A nanobody against a Ner winged helix-turn-helix domain

The surface in question is a largely nonpolar patch made of helix faces and neighbouring loops, with some backbone open to hydrogen bonding. It belongs to a Ner winged helix-turn-helix DNA-binding domain-containing protein from Sphingomonadales, and the binder is a nanobody of 117 residues. All structures and binding effects here are model predictions, so experiments might show something different.

Target sequence: MHPEDIKAAVRKAGSTLSALARQNGLSRQQMSLTLHARVSAKAEKIIADFLGLHPKKIWPSRYDKTGNRLSLTAARSDAA

Starting nanobody: QVQLAESGGGLVQPGGSLRLSCSASGGDSIIINEGWYRQAPGKQRELVASIHTVLPHITNYADSVKGRFTISRDNVEKRVYLEMNNLKPEDTAVYYCNARAFTINYWGQGTQVTVSS

Predicted complex (target, then binder):
Amino acid sequence: MHPEDIKAAVRKAGSTLSALARQNGLSRQQMSLTLHARVSAKAEKIIADFLGLHPKKIWPSRYDKTGNRLSLTAARSDAA
Amino acid sequence: QVQLAESGGGLVQPGGSLRLSCSASGGDSIIINEGWYRQAPGKQRELVASIHTVLPHITNYADSVKGRFTISRDNVEKRVYLEMNNLKPEDTAVYYCNARAFTINYWGQGTQVTVSS
């Protein structure tokens, strides 16, 4: 999904990304970055659980067809 | 607390059609997902179809009903529908309306659908 569509869906469902971040101990920045890049599986799950979806429905490119989170690519290979 | 009321079940011949309807009322919870489950005697309750209330293009169907059943939602009337076409004897079950508000699931009492000659 497009980042703006995700924000709109969360608002229509009665919350905001800032509220979800606060309620779950995440920074607003980490929650926002998750819309644009696969930086936090925890943030993906928080958003998906709130919307009542599997994360693969929101970010199809980040999950396989069975719903397991894919490994990061070499281009996004971080020190972790 | 959300209350769900189902209608539209009945007896139909194979190849026939039925339309199930479910209305949601009461409660202060925002409904995120709505759908239909079914349970035949001696079997586990299974998902038939679901629709997202905020993202209505997001639907799920059981493989056994794809191409025959269609879920839809009227956002103004807050009703969810299941159009069931080309019904088969194996579709015989009690059909339950489901509504989900974040972590809470609400269930209707069920409506019997019987497909028999």

Numbering runs sequentially along each chain and follows no antibody scheme. At the start, the binder's CDR1 loop rests on target A13 and L51, CDR2 covers target M1, A9, K12, A13, L51 and L53, and CDR3 meets target D49 and F50. Every edit is in the binder, and each mutant is compared with the parent sequence, the best design up to that point.

The first mutant combines V54P and I58L in CDR2, and it ranks lower. In the parent sequence, V54 lies against target A9, K12 and A13, and I58 against target L53. The mutant has no reliable placement on the target. Proline restricts the backbone and leucine moves a branch point, so either could disturb the loop's fit.

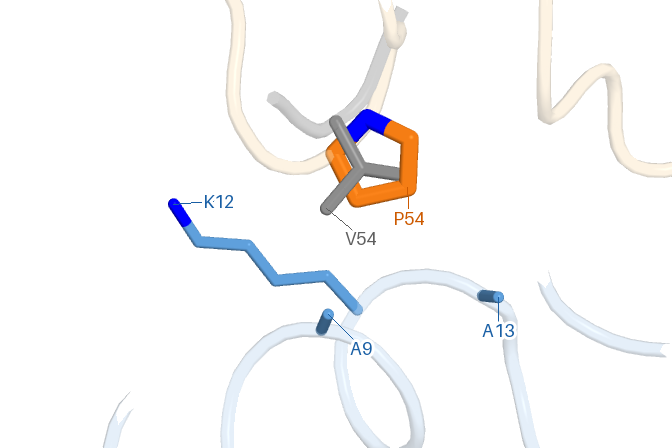
V54P beside target A9, K12 and A13, with the old side chain gray, the new one orange and target residues blue. The close-ups each come from a single predicted structure, whose polar contacts are dashed; the discussion ignores those that don't recur across predictions.

With H52V and F102V, the nanobody is expected to be a weaker binder. H52 in CDR2 hydrogen-bonds to the backbone of target L51 and leans on L53, while F102 in CDR3 covers target D49 and F50. Valine offers neither a side-chain hydrogen bond nor a broad ring, which may be why no dependable complex emerges.

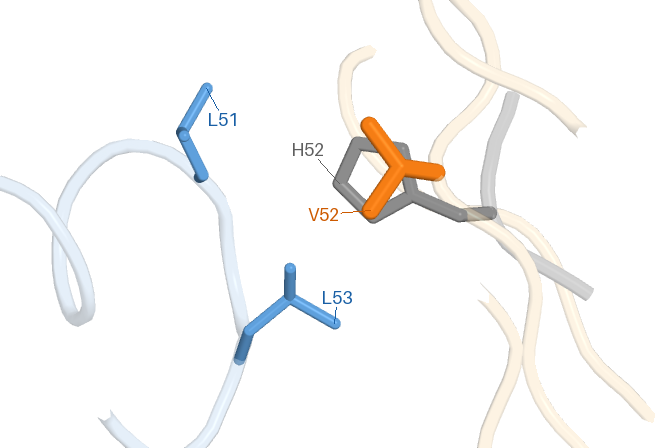
H52V with target L51 and L53.

Pairing I30P with H52V also ranks lower, and the binding position is again uncertain. Besides giving up the histidine's hydrogen bond, this mutant puts proline where CDR1 touches target A13. The shared H52V is a natural suspect, although it has a companion edit both times.

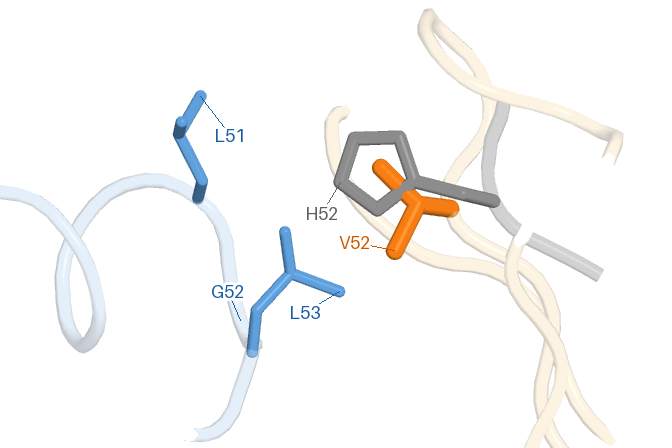
H52V near target L51, G52 and L53.

I32Y together with R100K gives what is expected to be a weaker binder. I32 in CDR1 sits against target A13 and L51, whereas R100 in CDR3 only grazes target D49 and G52. No convincing pose remains. Since lysine keeps the positive charge, the bulky tyrosine at a nonpolar contact seems the likelier cause.

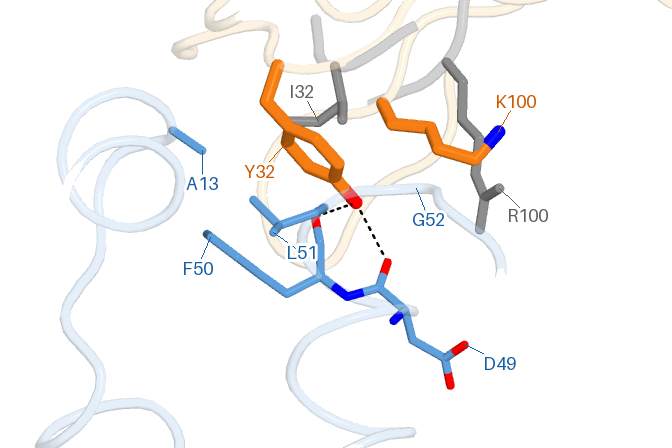
I32Y and R100K with target A13, D49, F50, L51 and G52.

I32N on its own ranks lower. An amide replaces the hydrocarbon that covers target A13 and L51, and the nanobody no longer docks reliably. Those target side chains cannot hydrogen-bond with asparagine, which suggests that position 32 needs to be nonpolar.

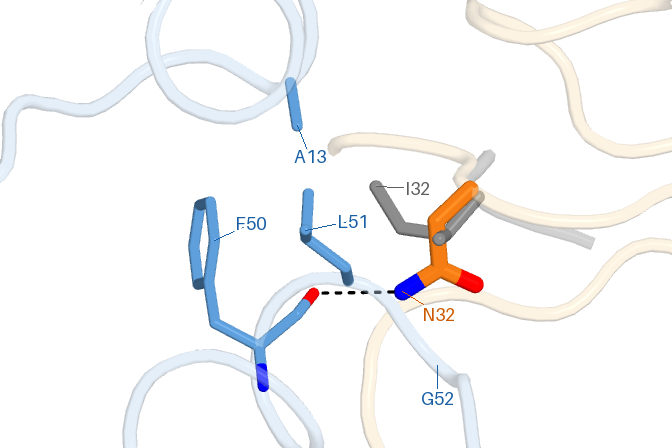
I32N near target A13, F50, L51 and G52.

The mutant carrying H52Y and I58Y is expected to be a weaker binder. Both original residues touch target L53, and with two tyrosines the pose becomes uncertain. The larger rings may crowd that leucine, and tyrosine is unlikely to reproduce the geometry of histidine's bond to target L51.

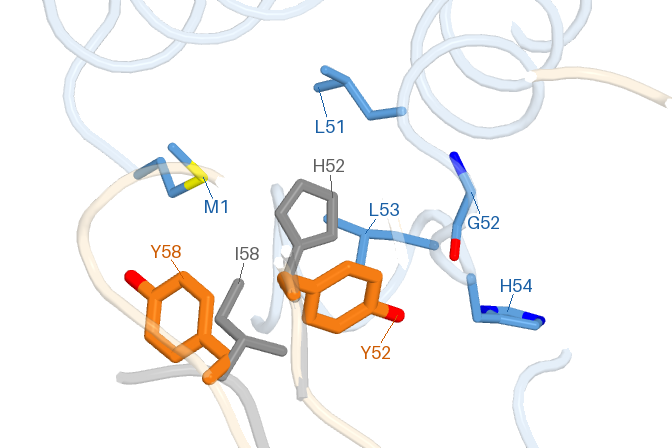
I58Y and H52Y, overlaid on the parent pose, with target M1, L51, G52, L53 and H54.

N33L with V54I ranks lower. N33 in CDR1 just brushes target G52, and V54 faces the helix bearing target A9, K12 and A13. One edit removes a polar group and the other adds a carbon, but without a trustworthy pose the contacts cannot say which matters.

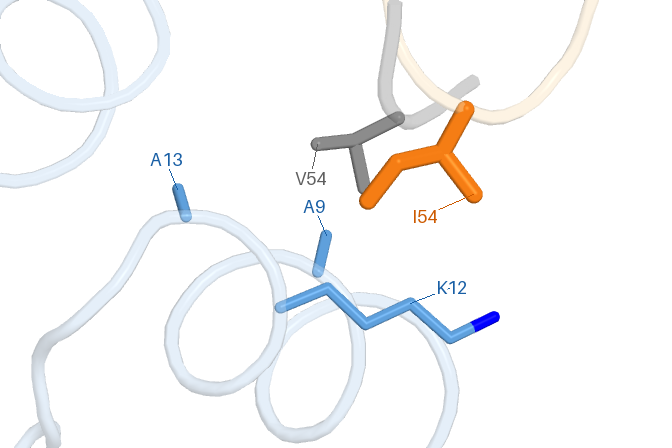
V54I, overlaid on the parent pose, with target A9, K12 and A13.

After I32H and R100Q, the prediction is a weaker binder with no settled placement. Histidine brings a polar ring to target A13 and L51, and glutamine removes a positive charge near target D49. Either could hurt, though the result agrees with the other polar replacements at 32.

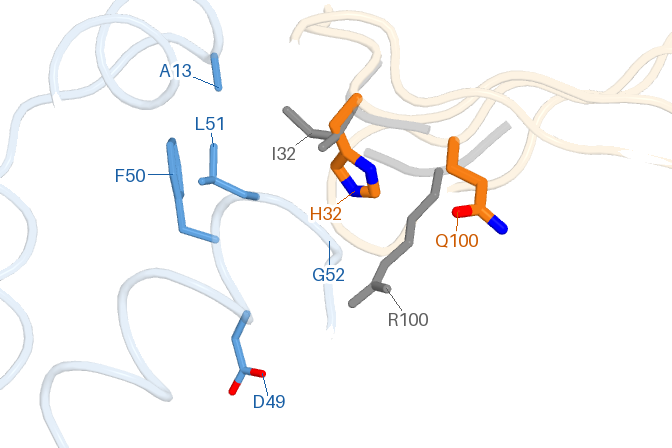
I32H and R100Q with target A13, D49, F50, L51 and G52.

The combination of I32L and F102R ranks higher and becomes the parent sequence. L32 keeps the contact with target L51, although both it and binder I30 lose touch with target A13. R102 gives up target D49, still lies against F50, and adds a hydrogen bond to the backbone of A13. Arginine plausibly suits this spot because its long stem can pack while its tip donates hydrogen bonds, but the gain belongs to the pair of edits.

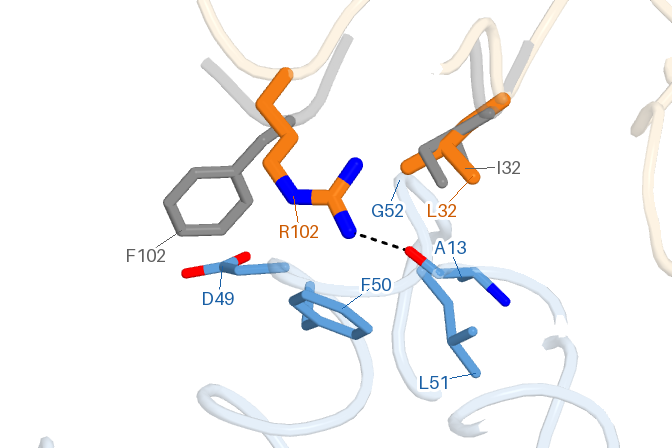
I32L and F102R with target A13, D49, F50, L51 and G52.

Adding R100K and N105Q, both in CDR3, yields what is expected to be a stronger binder, and both are carried forward. Neither position holds a steady target contact before or after, so any effect is probably indirect. Elsewhere, binder I30 regains target A13. In this new parent sequence, R102 hydrogen-bonds to the backbone of target F50, and N33 to that of target G52.

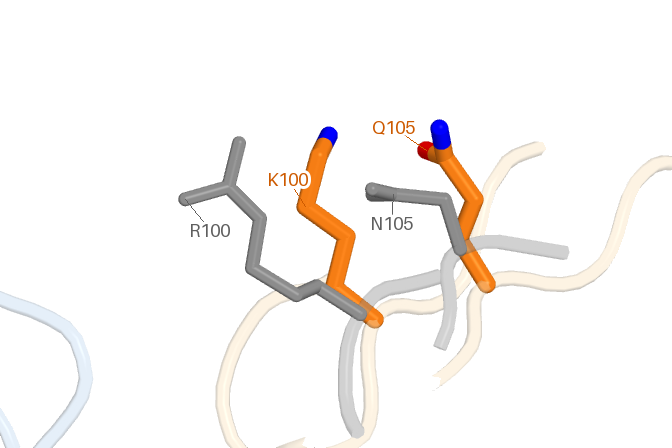
R100K and N105Q, with no target residue close enough to be drawn.

L55R with R102M ranks far lower. L55 in CDR2 normally covers target M1 and A9, and the edit puts a charge on that nonpolar spot. Methionine at 102 could still pack against target F50 but cannot donate a hydrogen bond to its backbone. The mutant has no credible pose.

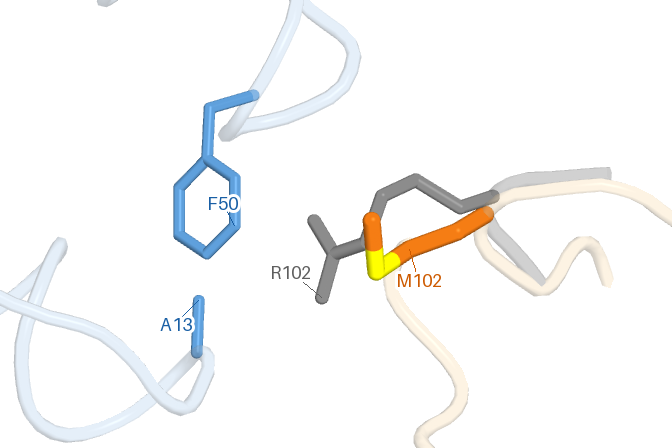
R102M, overlaid on the parent pose, with target A13 and F50.

A much weaker binder is expected from L32I plus H52L, again without a clear placement. Isoleucine at 32 meets target L51 in the starting design, so suspicion falls more on the leucine at 52, which cannot hydrogen-bond to the backbone of that same target residue.

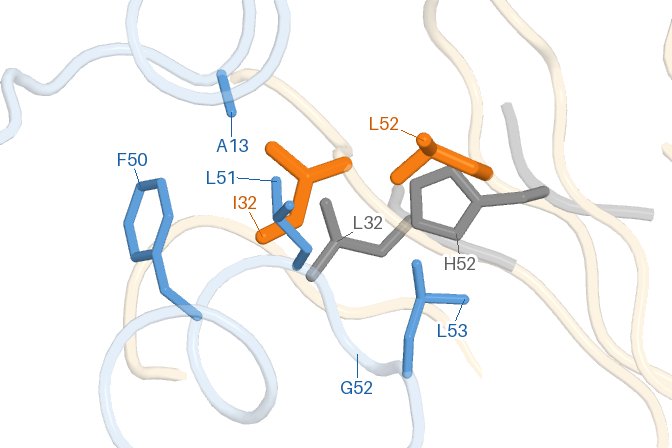
L32I and H52L with target A13, F50, L51, G52 and L53.

L55R alone ranks far lower. This one edit is enough to lose a reliable pose, even with R102 in place. Target M1 and A9 probably favor leucine's compact hydrocarbon over a long, charged side chain that is costly to remove from water.

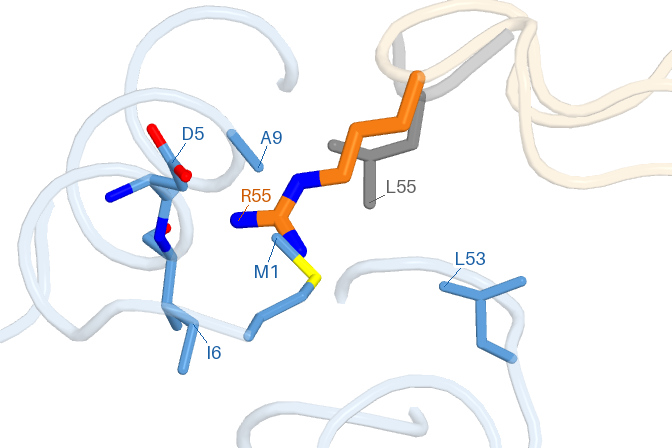
L55R, overlaid on the parent pose, with target M1, D5, I6, A9 and L53.

With N33T and P56E, the mutant ranks about the same, and the parent sequence stays. Threonine loses the hydrogen bond from N33 to target G52, while position 56 in CDR2 has no lasting contact as either residue. That bond appears dispensable, unless the glutamate somehow compensates.

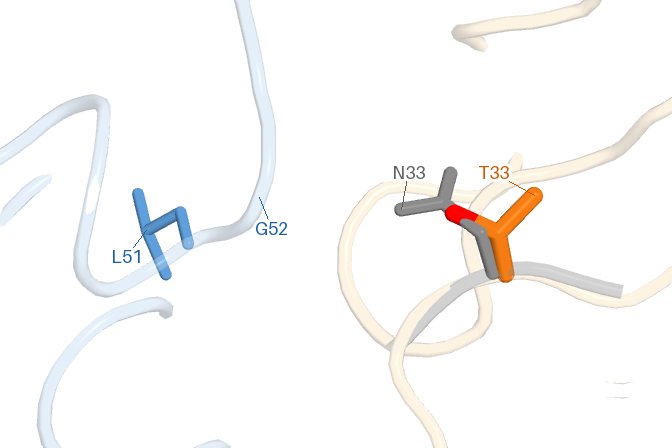
N33T with target L51 and G52.

N33S and R102T together are expected to make a weaker binder. Serine also drops the bond to target G52, and the short threonine hardly reaches target F50, losing arginine's hydrogen bond and most of its packing. Since the previous mutant tolerates losing the G52 bond, R102T is the more likely cause.

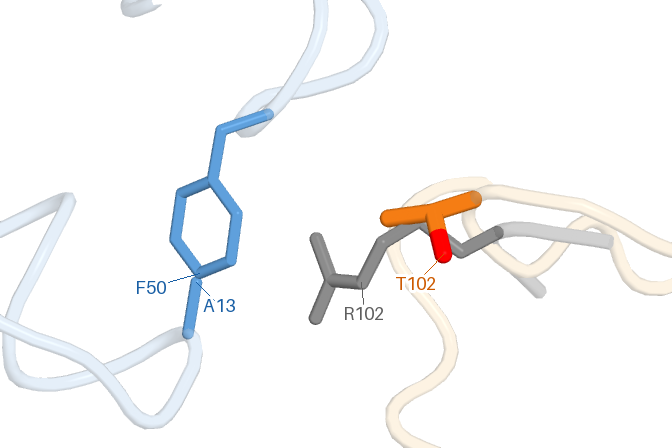
R102T with target A13 and F50.

V54I, now on its own, ranks higher and joins the parent sequence. Isoleucine touches the same target A9, K12 and A13 as valine does. Its extra carbon probably fills more of the space over the two small alanines and the lysine's hydrocarbon stem. The earlier setback with this edit may therefore reflect N33L or the different parent sequence.

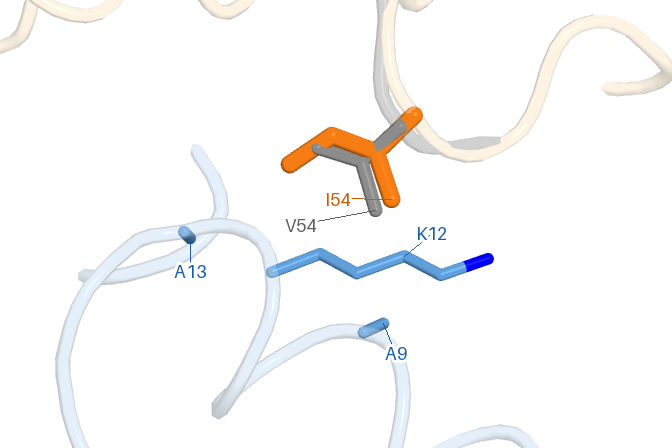
V54I with target A9, K12 and A13.

H52I combined with R102Y is expected to be a far weaker binder. The edits replace the residues that hydrogen-bond to the backbone of target L51 and F50, and no dependable complex is left. Nonpolar or aromatic bulk apparently cannot stand in for both polar anchors.

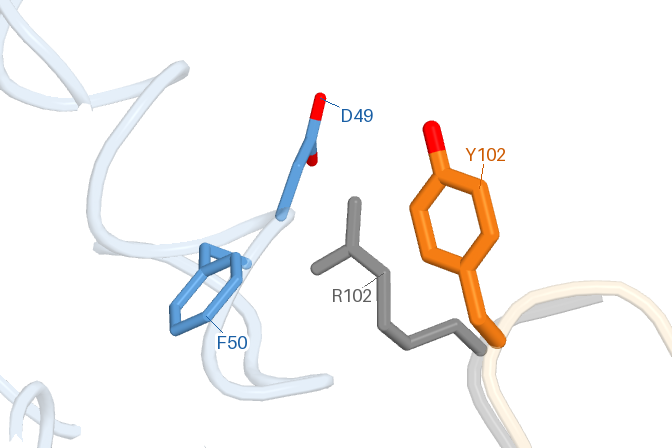
R102Y, overlaid on the parent pose, with target D49 and F50.

L55Y ranks far lower. Tyrosine keeps leucine's contacts with target M1 and A9, reaches L53, and adds a hydrogen bond to the backbone of D5. These contacts do not explain the drop. The ring may fit only with strain, a reminder that extra contacts need not improve a design.

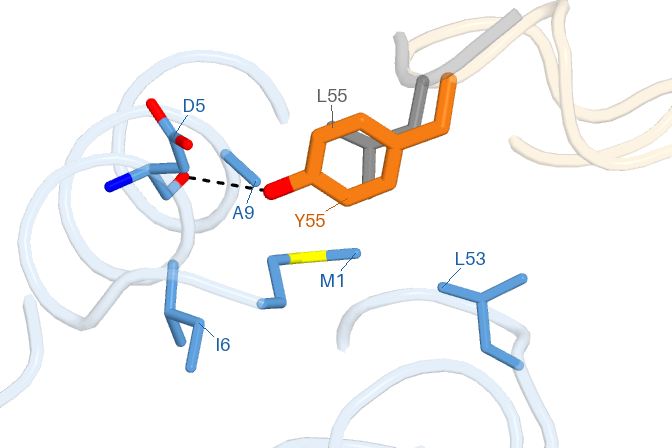
L55Y with target M1, D5, I6, A9 and L53.

The mutant with T53V and I54F is expected to be a stronger binder, and both edits are kept. Binder position 53 has no steady target contact either way, while F54 covers target A9, K12 and A13 with a broader surface than isoleucine. Nearby, binder L55 gains target D5, and binder H57 and I58 gain target M1. CDR2 seems to settle more fully onto the target, though the two edits cannot be credited separately.

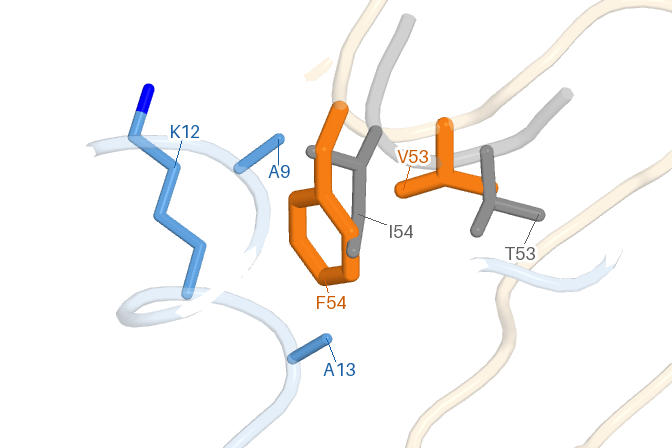
I54F and T53V with target A9, K12 and A13.

This is the best design overall. It carries I32L, T53V, V54F, R100K, F102R and N105Q, ranks far higher than the start, and has a confidently predicted interface.

Final nanobody: QVQLAESGGGLVQPGGSLRLSCSASGGDSIILNEGWYRQAPGKQRELVASIHVFLPHITNYADSVKGRFTISRDNVEKRVYLEMNNLKPEDTAVYYCNAKARTIQYWGQGTQVTVSS

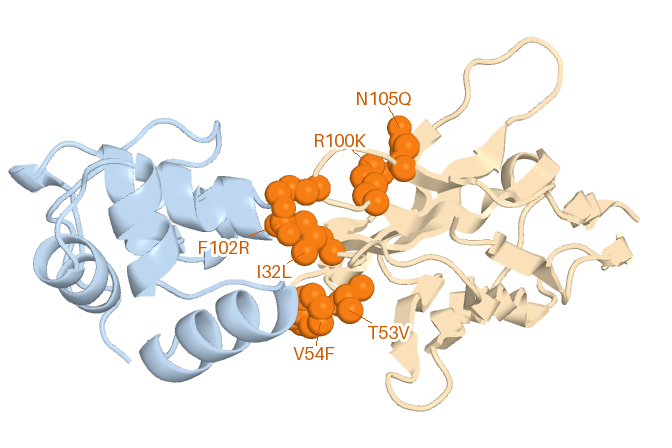
The whole final complex, with the target pale blue, the binder pale orange and side chains that differ from the start as orange spheres.

For this target, the predictions favor nonpolar packing combined with hydrogen bonds to exposed backbone. Binder position 54 does well with a large hydrophobic side chain, isoleucine or phenylalanine, over target A9, K12 and A13. Position 55 favors leucine against target M1, D5 and A9, and position 32 an aliphatic residue against target L51. Binder I30 covers target A13, and I58 meets target M1, L53 and K57.

The favored polar anchors are binder H52, bonded to the backbone of target L51, and R102, bonded to the backbone of target A13 and F50, although neither is tested by a single edit. Bonds from binder N33 to target G52 and from framework N60 to target K57 complete the interface, the former seemingly optional and the latter untested. The clearest things to avoid are arginine or tyrosine at 55 and asparagine at 32. With less certainty, the predictions also argue against polar rings at 32, proline at 30 or 54, and replacing H52 or R102.